The starting design is an antibody Fv, a paired heavy-chain and light-chain variable domain, placed against a tail assembly chaperone from Hyphomicrobiales; the sequence used may be a single domain of it. Every pose and every binding change below comes from a structure prediction model, and none has been measured in the lab. Residues are numbered sequentially along each chain.

Target sequence: MEQIPDEPEPLPGAELYLSAFHDLSGDRQYGAMGGAGPIPWLALDRWAGRAGLDGDDFDRLVRMVRAVDAEWLADQAERAEAERQRQKRD

Starting design, heavy chain then light chain: VH: EVQLVESGGGLVQPGGSLRLSCAASGFYLELYRMHWVRQAPGKGLEWVASIVLFLGRISYADSVKGRFTISADTSKNTAYLQMNSLRAEDTAVYYCARLFLLLYGGGILYGLDYWGQGTLVTVSS VL: DIQMTQSPSSLSASVGDRVTITCRASQSVSTGVAWYQQKPGSAPSLLIYSNSYLYSGVPSRFSGSRSGTDFTLTISSLQPEDFATYYCQQQESIRRLTFGQGTKVEIK

A model of the two together, with the target as the first chain:
């Protein structure tokens, strides 16, 4: 007998986290040099409150949005570094 | 429980094709960067390709660019590696692995925290 | 691309010995390295990331450090289960990875 995965029903789980990520991306703070900062904790907390997420559901939201946000920020940093290297060659 | 299971390996002649699968469970593959890493018999680890689906980013090692295609299907929570124009030097165990990534102190910490058990591809006449 | 050169290629040691493996980057890097253990017949497993951060569940006898472009993995007291091959992995890019060639640790 094949074992049932721990993962809950497919979507809306992943869609929830991507929706939160996209909604909250406008709340980023940017440094003086234009570099993007992470999604603020208070924005996550507020979004979760309006979505009715608490307890374990809130903890999971934070973990998942932070993971997505970290990947986005790493991608932005790597793209910025690649552009700097291209300009040095020019 | 996070688990990755590769499949689709086998014996193939030079110039042939195979498609490898990496079935993920315990996490949403769409949200993580996934890598293919191969290991020729008795040799070390060689990075092959990566994908992060929600960003639409794909990268290939120079040795496979133009011959291999990485993709993923969110409905099956599965990543794929389509291997065309196979050569003897592509003979290896192929692993898929998940990149974990954390923000810390203004920097980024990462590593490949989960690996499948691998699937063997043998390219021989 | 940054190349990673490991040394030694292999070593033999006794249970209880202190073992040090070195990985050298071909040029200066701002990030660090990760270290992986691979036992015969198994997939690699993550030991250390960003030079010195111990991955969850990894015994404290493993540690990592950096000096310039030299990165070290240390096993303070070698155990029988530490017989494996160890790989460093350069962490300058998340999308393109580079591994050292590996160091095989054999228990006398």
């Amino acid at each position: 007998m094949e074992q049932i995965p721990d993962e809950p029903e497919p979507l809306p789980g992943a869609e929830l986290y991507l929706s939160a990520f996209h909604d909250l991306s406008g709340d980023r703070q940017y440094g003086a040099m234009g570099g993007a900062g992470p999604i603020p904790w208070l924005a996550l907390d507020r979004w979760a409150g309006r979505a009715g997420l608490d307890g374990d559901d809130f903890d999971r939201l934070v973990r998942m949005v932070r993971a997505v946000d970290a990947e986005w920020l790493a991608d932005q940093a790597e793209r910025a570094e690649a552009e700097r290297q291209r300009q040095k060659r020019d | 429980e996070v688990q990755l299971v590769e499949s689709g390996g086998g014996l193939v002649q030079p110039g042939g094709s195979l498609r490898l699968s990496c079935a993920a469970s315990g996490f949403y593959l769409e949200l993580y960067r996934m890598h293919w890493v191969r290991q020729a018999p008795g040799k070390g680890l060689e990075w092959v390709a990566s994908i992060v689906l929600f960003l639409g980013r794909i990268s290939y090692a120079d040795s496979v660019k133009g011959r291999f295609t990485i993709s993923a299907d969110t409905s099956k929570n599965t990543a794929y590696l389509q291997m065309n124009s196979l050569r003897a030097e592509d003979t290896a165990v192929y692993y898929c692995a998940r990149l974990f990534l954390l923000l810390y102190g203004g920097g980024i910490l990462y590593g490949l925290d989960y690996w499948g058990q691998g699937t063997l591809v043998t390219v021989s006449s | 691309d940054i190349q990673m050169t490991q040394s030694p290629s292999s070593l033999s040691a006794s249970v209880g010995d202190r073992v040090t493996i070195t990985c050298r980057a071909s040029q200066s890097v701002s990030t660090g390295v990760a270290w992986y253990q691979q036992k015969p017949g198994s997939a690699p497993s993550l030991l250390i990331y960003s030079n010195s951060y111990l991955y969850s569940g990894v015994p404290s006898r493993f540690s990592g450090s950096r000096s310039g472009t030299d990165f070290t993995l240390t096993i303070s007291s070698l155990q029988p289960e530490d017989f494996a091959t160890y790989y460093c992995q350069q962490q300058e890019s998340i999308r393109r990875l580079t591994f050292g060639q590996g160091t095989k640790v054999e228990i006398k």

The modelled site is mostly helical: target A14 to H22 on one side, target M64 to R79 on the other, with loop residues P12, G13 and P38 at the edges. It mixes greasy surface (L18, V68, A70, L73) with acids (E71, D75, E78). Heavy-chain CDR1 and CDR2 cover much of it: Y28 and L31 lie against the first helix, F54 reaches both helices, and R33 and R57 form salt bridges with target E71 and D75. Heavy-chain L101, L103 and I108 cover target A70, L73 and A74, while light-chain S93, I94 and R95 hold target E78. This design is the first template, and each trial is compared with the current one.

Trial 1 combines heavy-chain Y28->D/R57->Q with light-chain I94->Q. Y28 touches target G13, A14 and Y17, R57 pairs with D75, and I94 sits on A74 with a backbone hydrogen bond to E78. Logged against the template, predicted binding is far worse, and the template stays. The model finds no placement it trusts, so there are no new contacts to read. Losing an aromatic ring and a positive charge together probably hurts, but the trial cannot separate them.

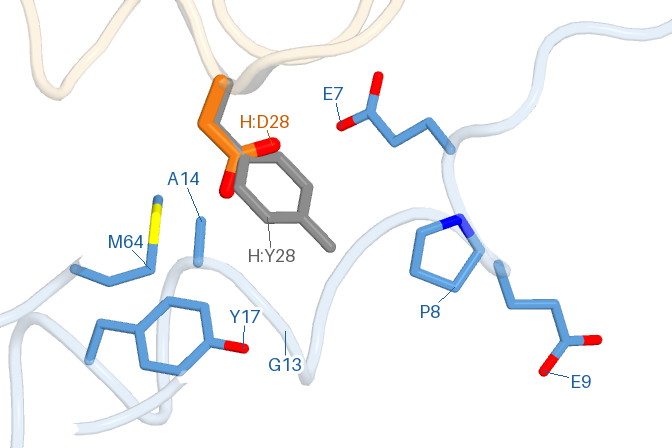
Heavy-chain Y28->D near target G13, A14, Y17 and M64, with the old side chain gray, the new one orange and target residues blue. The close-ups each come from a single predicted structure, whose polar contacts are dashed; the text follows the consensus of the predictions, so the two can differ.

Trial 2 is heavy-chain R33->K/L103->M. R33 makes a salt bridge with target E71, and L103 rests on A70 and L73. If this pair is tested, it should come out far behind the template, which is kept. No reliable pose emerges. Lysine keeps the positive charge, so charge alone may not be enough at 33, though the methionine could share the blame.

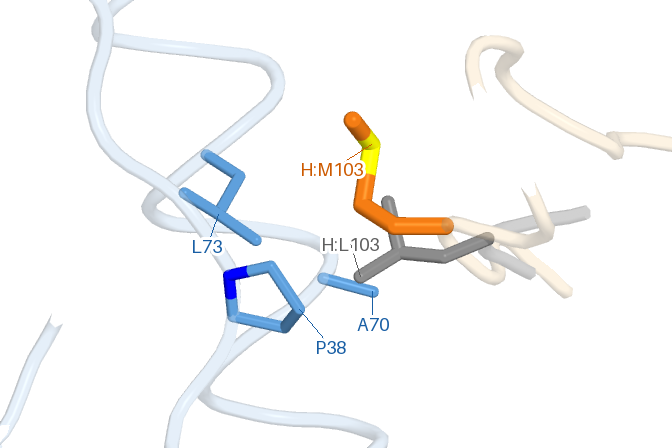
Heavy-chain L103->M beside target P38, A70 and L73.

Trial 3 joins heavy-chain L99->M/L103->D with light-chain T31->N/Y53->N. L103 covers target A70 and L73, L99 only grazes E71, and the two light-chain residues touch nothing. There is reason to expect binding neither stronger nor weaker, so the template does not change. D103 keeps only light contact with P38, A70 and L73, and R33 and L101 each give up a contact. The edge around 103 seems to tolerate a polar residue, at least in this company.

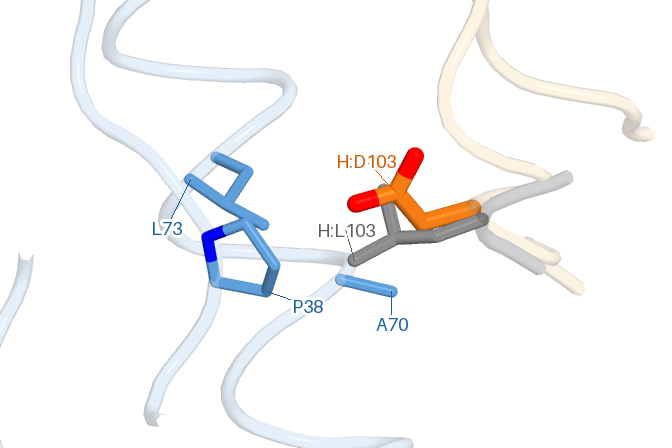
Heavy-chain L103->D beside target P38, A70 and L73.

Trial 4 is heavy-chain F54->L/L55->A. F54 spans target L18, V68 and E71; L55 covers E71, W72 and D75. Here is the call: predicted binding is far down, and the template holds. The pose is lost. Both substitutions shrink a side chain, so lost contact area is a likely cause, shared between them.

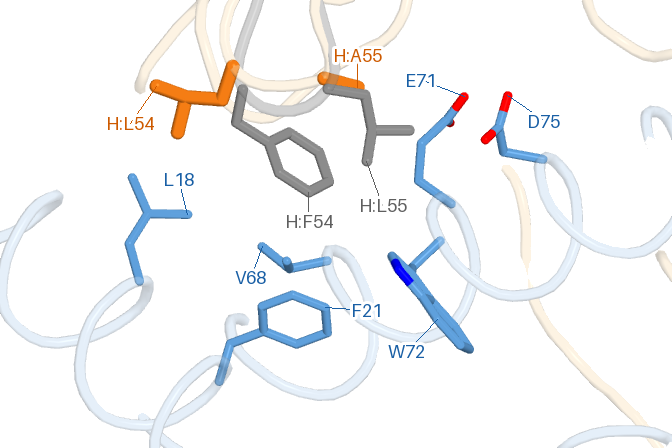
Heavy-chain F54->L/L55->A near target L18, V68, E71, W72 and D75.

Trial 5 is heavy-chain Y32->L/L55->G/L101->G. Y32 lightly meets target M64 and A67, L55 covers E71, W72 and D75, and L101 sits on A70, E71 and A74. The variant, modelled in complex with the target, is seemingly a much weaker binder, and the template remains. The model again settles on no pose. Glycine has no side chain to replace either leucine's contacts, which probably matters here.

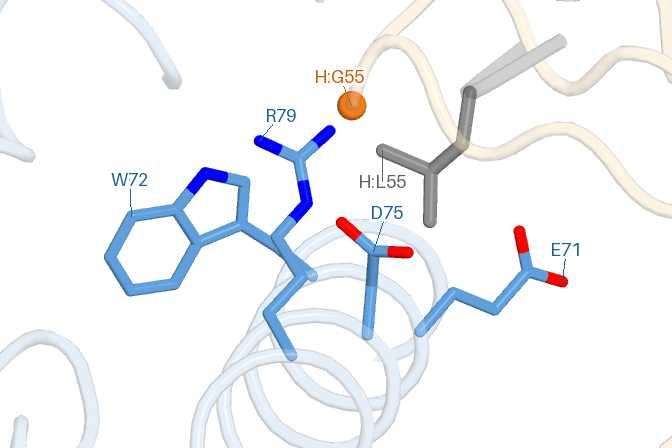
Heavy-chain L55->G near target E71, W72, D75 and R79.

Trial 6 is heavy-chain Y32->W/L55->D/L103->W, at three positions whose template contacts are described above. It is worth a look because it is predicted to impair binding severely; the template stands. This time a pose is visible. W32 touches target A67, W103 meets P38 and L73, and light-chain R95 gains a salt bridge with D75, but D55 touches nothing. An acid near target E71 and D75 may be repelled, which would fit the loss.

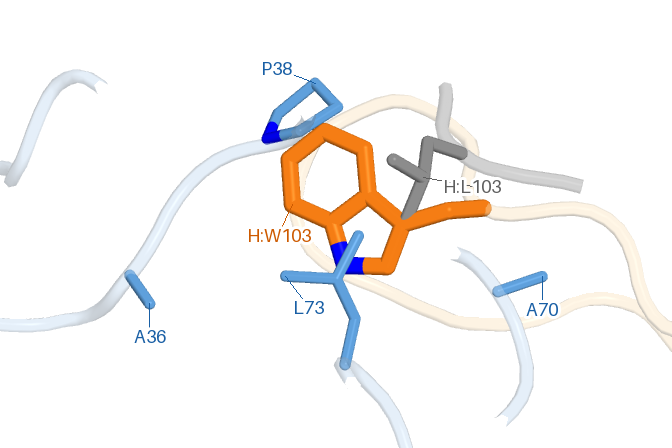
Heavy-chain L103->W beside target A36, P38, A70 and L73.

Trial 7 is heavy-chain Y28->F/L102->E. Y28 touches target G13, A14 and Y17; L102 has no steady contact. Logged against the template, predicted binding is better, and both substitutions carry forward. F28 keeps the old contacts and adds L11 and P12, while E102 still touches nothing. Dropping a polar hydroxyl beside greasy residues may help, but the two changes are not tested apart.

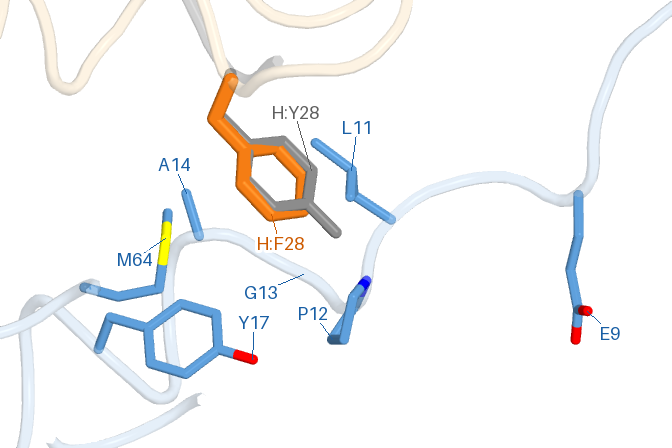
Heavy-chain Y28->F near target L11, P12, G13, A14 and Y17.

Trial 8 is heavy-chain E30->Y/L31->H/R33->D/R57->G. In the new template E30 touches target L18, L31 covers A14, Y17, L18 and V68, and R33 and R57 pair with E71 and D75. If tested, this set should come out far behind the template, which stays. No trustworthy pose remains. Two positive charges facing acids are gone, one replaced by an acid, and that is a plausible main cost.

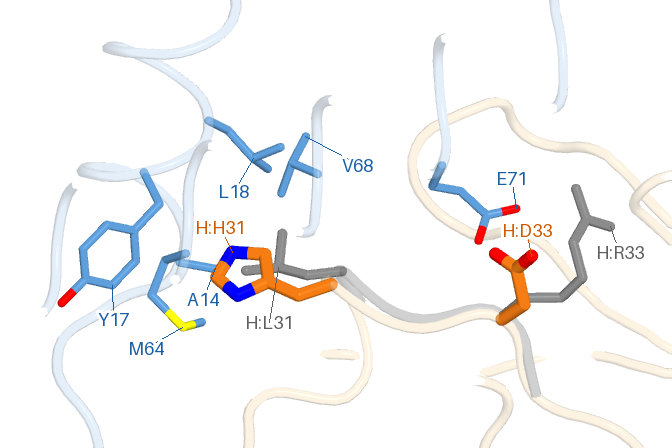
Heavy-chain L31->H/R33->D near target A14, Y17, L18, V68 and E71.

Trial 9 joins heavy-chain F54->W/L101->I with light-chain I94->V/R95->M. F54 touches target L18, V68 and E71, L101 covers A70, E71 and A74, I94 holds A74 and E78, and R95 bridges to D75 and E78. There is reason to expect weaker binding, so the template is kept. W54 adds F21 and W72, and I101 keeps its contacts, but V94 and M95 only brush the target. Losing the charge at 95 may outweigh what the tryptophan gains.

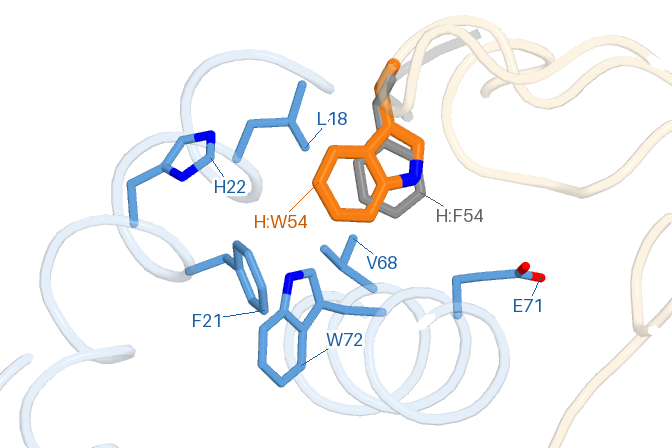
Heavy-chain F54->W near target L18, F21, V68, E71 and W72.

Trial 10 joins heavy-chain F54->W/L55->R/Y110->R with light-chain R95->S. F54, L55 and R95 start from the contacts already given, and Y110 touches nothing. Here is the call: predicted binding is up, and all four substitutions enter the template. W54 again reaches target F21 and W72, R55 pairs with D75 while resting on W72, S95 makes a hydrogen bond to E78, and R110 grazes A74. A positive charge at 55 suits the acid there, though no one change can claim the gain.

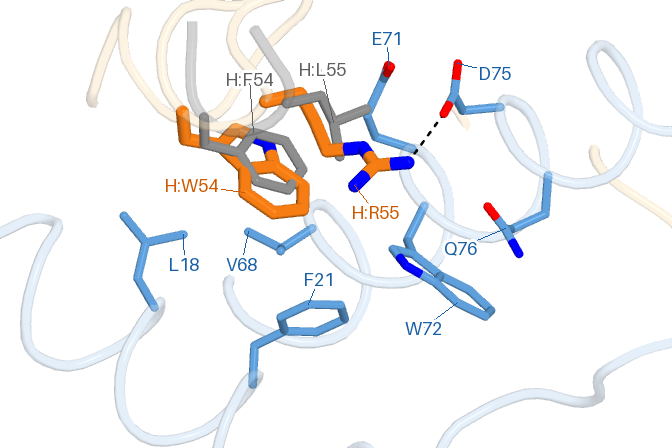
Heavy-chain F54->W/L55->R near target L18, F21, W72, D75 and Q76.

Trial 11 is heavy-chain V52->F/L103->F. V52 touches target E71, and L103 now touches only A70. The variant, modelled with the target, is seemingly a weaker binder, and the template stays. F103 spreads over P38, R66, D69, A70 and L73, and F52 keeps E71, yet W54 loses E71 and W72. The added bulk may disturb its neighbors; more contact at 103 does not bring a better prediction.

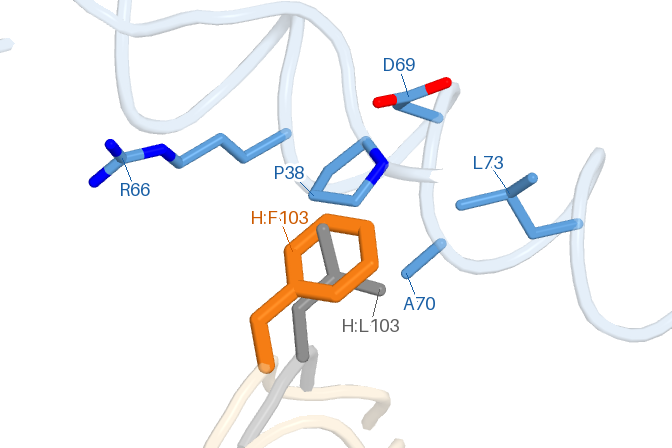
Heavy-chain L103->F near target P38, R66, D69, A70 and L73.

Trial 12 joins heavy-chain V52->S/R55->P with light-chain I94->D/S95->G. V52 touches target E71, R55 pairs with D75, I94 covers A74 and D75, and S95 hydrogen-bonds E78. It is worth a look because it is predicted to impair binding greatly, leaving the template as it was. No pose holds. Removing the charge at 55 and placing an acid at 94, near target acids, are both plausible causes.

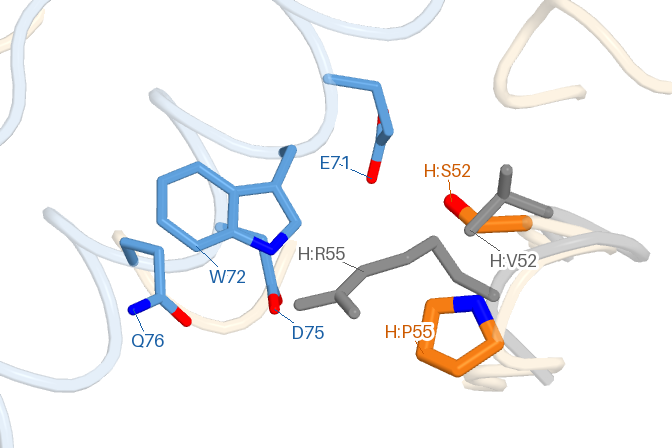
Heavy-chain V52->S/R55->P near target E71, W72, D75 and Q76.

Trial 13 is heavy-chain R33->K/L101->K/L103->W. R33 pairs with target E71, L101 covers A70 and E71, and L103 touches A70. Logged against the template, predicted binding is far worse, and nothing carries forward. There is no dependable pose. K101 puts a charge against target A70, a poor match in polarity, but the three changes are not separated.

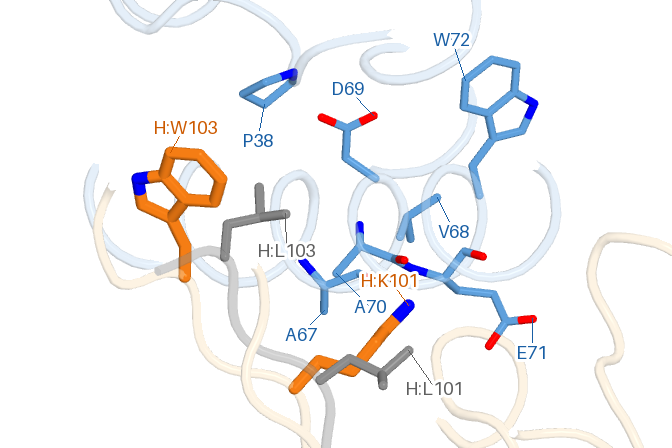
Heavy-chain L101->K/L103->W near target P38, A67, A70 and E71.

Trial 14 joins heavy-chain L103->E/G111->R with light-chain T31->N. L103 touches target A70; the other two touch nothing. If tested, this set should come out ahead of the template, and all three substitutions are carried forward. E103 makes only light contact with P38, A70 and L73, R111 and N31 stay clear of the target, and I108 trades A74 for A70. These contacts do not explain the gain.

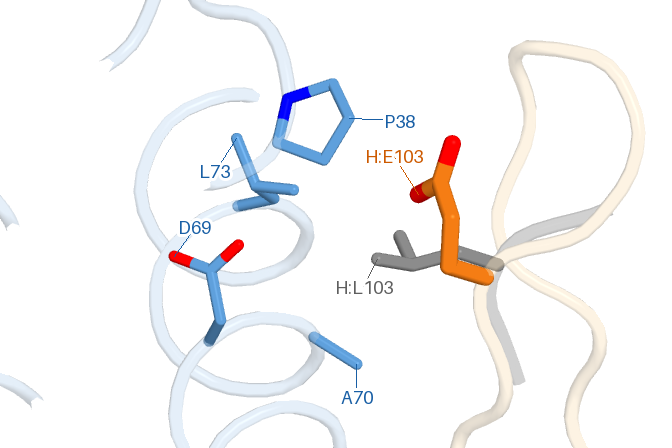
Heavy-chain L103->E near target P38, D69, A70 and L73.

Trial 15 joins heavy-chain Y32->E/I108->Y with light-chain S93->R. Y32 sits on target A67, I108 on A70 and L73, and S93 hydrogen-bonds E78. There is reason to expect much weaker binding, so the template is unchanged. Y108 keeps both contacts and R93 still touches E78, while E32 merely skims A67. A charge facing that alanine may cost something, but the contacts do not account for so large a drop.

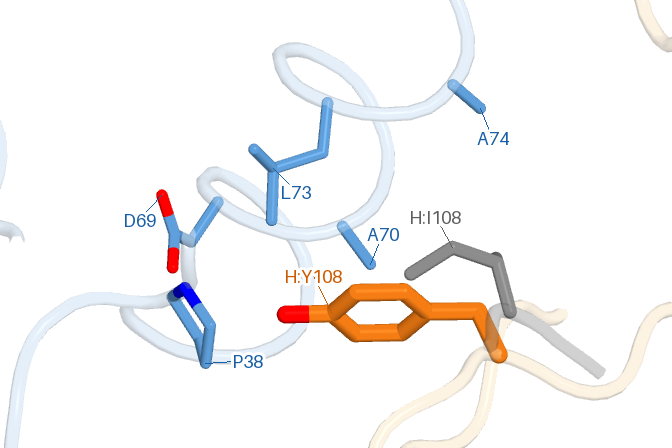
Heavy-chain I108->Y near target P38, A70, L73 and A74.

Trial 16 is heavy-chain F28->A/Y32->Q/W54->I/R110->I. F28 touches target G13, A14 and Y17, Y32 touches A67, W54 spans L18, F21, V68, E71 and W72, and R110 grazes A74. Here is the call: predicted binding is far down, and the template holds. The whole pose shifts. A28, Q32 and I110 lose the target, I54 moves to L11, Y17, M64, A67 and V68, and L31 leaves the first helix. Losing three aromatic side chains at once probably removes much of the anchoring.

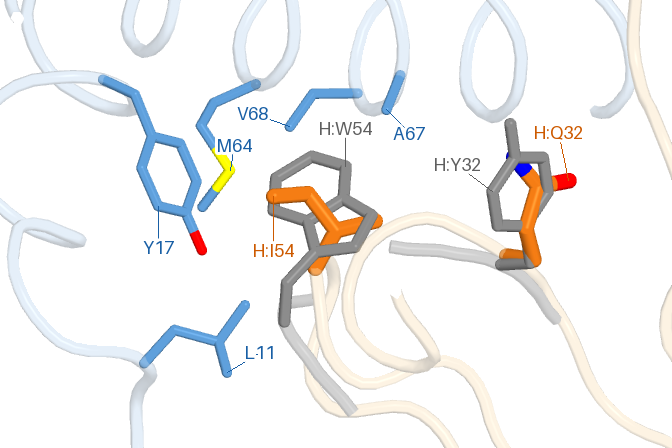
Heavy-chain Y32->Q/W54->I near target L11, Y17, M64, A67 and V68.

Trial 17 joins heavy-chain L101->E with light-chain S95->Y. L101 covers target A70 and E71, and S95 hydrogen-bonds E78. The variant, modelled with the target, is seemingly a far weaker binder, and the template stays. The pose is not resolved. An acid at 101 would sit near target E71, so repulsion is a fair guess, with the tyrosine's share unknown.

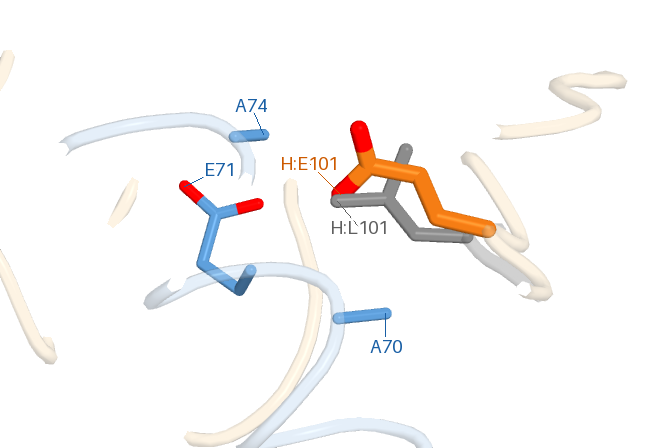
Heavy-chain L101->E near target A70, E71 and A74.

Trial 18 joins heavy-chain R33->L with light-chain S93->D. R33 makes the salt bridge with target E71, and S93 hydrogen-bonds E78. It is worth a look because it is predicted to impair binding heavily, and the template is retained. No confident placement survives. Leucine cannot pair with E71, and an acid at 93 faces another acid; either could be responsible.

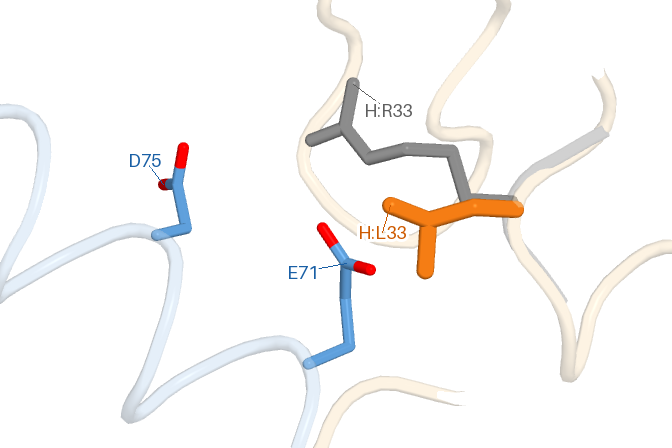
Heavy-chain R33->L near target E71 and D75.

The overall best is therefore the template set in trial 14, predicted to bind far better than the starting design. It carries heavy-chain Y28->F/F54->W/L55->R/L102->E/L103->E/Y110->R/G111->R and light-chain T31->N/R95->S.

Final design, heavy chain then light chain: VH: EVQLVESGGGLVQPGGSLRLSCAASGFFLELYRMHWVRQAPGKGLEWVASIVLWRGRISYADSVKGRFTISADTSKNTAYLQMNSLRAEDTAVYYCARLFLEEYGGGILRRLDYWGQGTLVTVSS VL: DIQMTQSPSSLSASVGDRVTITCRASQSVSNGVAWYQQKPGSAPSLLIYSNSYLYSGVPSRFSGSRSGTDFTLTISSLQPEDFATYYCQQQESISRLTFGQGTKVEIK

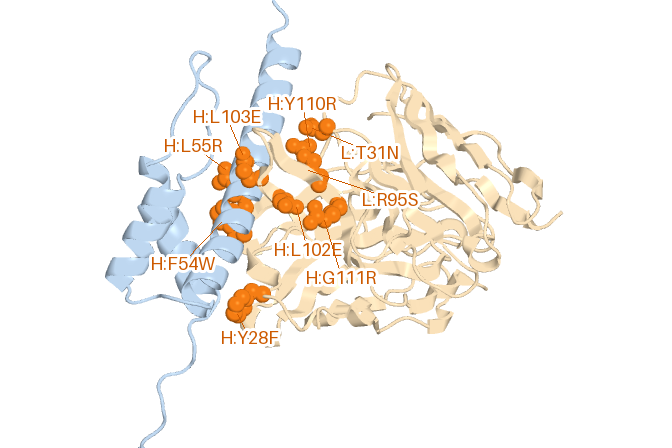
The whole final complex, target pale blue and binder pale orange, with side chains changed from the start as orange spheres.

The predictions favor a binder that answers both faces of this site, greasy and acidic. On the heavy chain, position 28 favors an aromatic, with phenylalanine in the best design; the sets carrying aspartate or alanine there fall far behind. L31 covers the first helix and target V68, and its one replacement, histidine, is in a failed set. Position 54 favors a large aromatic: tryptophan reaches target F21 and W72, although it also appears in one losing set. Position 101 favors leucine, since glycine, lysine and glutamate all appear in far weaker sets and isoleucine in a weaker one.

For the acids, arginine at 33 faces target E71, and every set that replaces it, even with lysine, is predicted far worse. Arginine at 55 suits target D75, and R57 pairs with the same residue. On the light chain, S93, I94 and S95 together hold target E78, and small polar residues serve at 93 and 95.

What to avoid is an acid close to target E71, D75 or E78, a shrunken side chain at heavy-chain 54 or 55, and extra bulk at 103, where phenylalanine and tryptophan appear only in losing sets while aspartate is tolerated and glutamate sits in the best design. Nearly all these lessons come from substitutions made together, so they are leanings, and single changes would be needed to firm them up.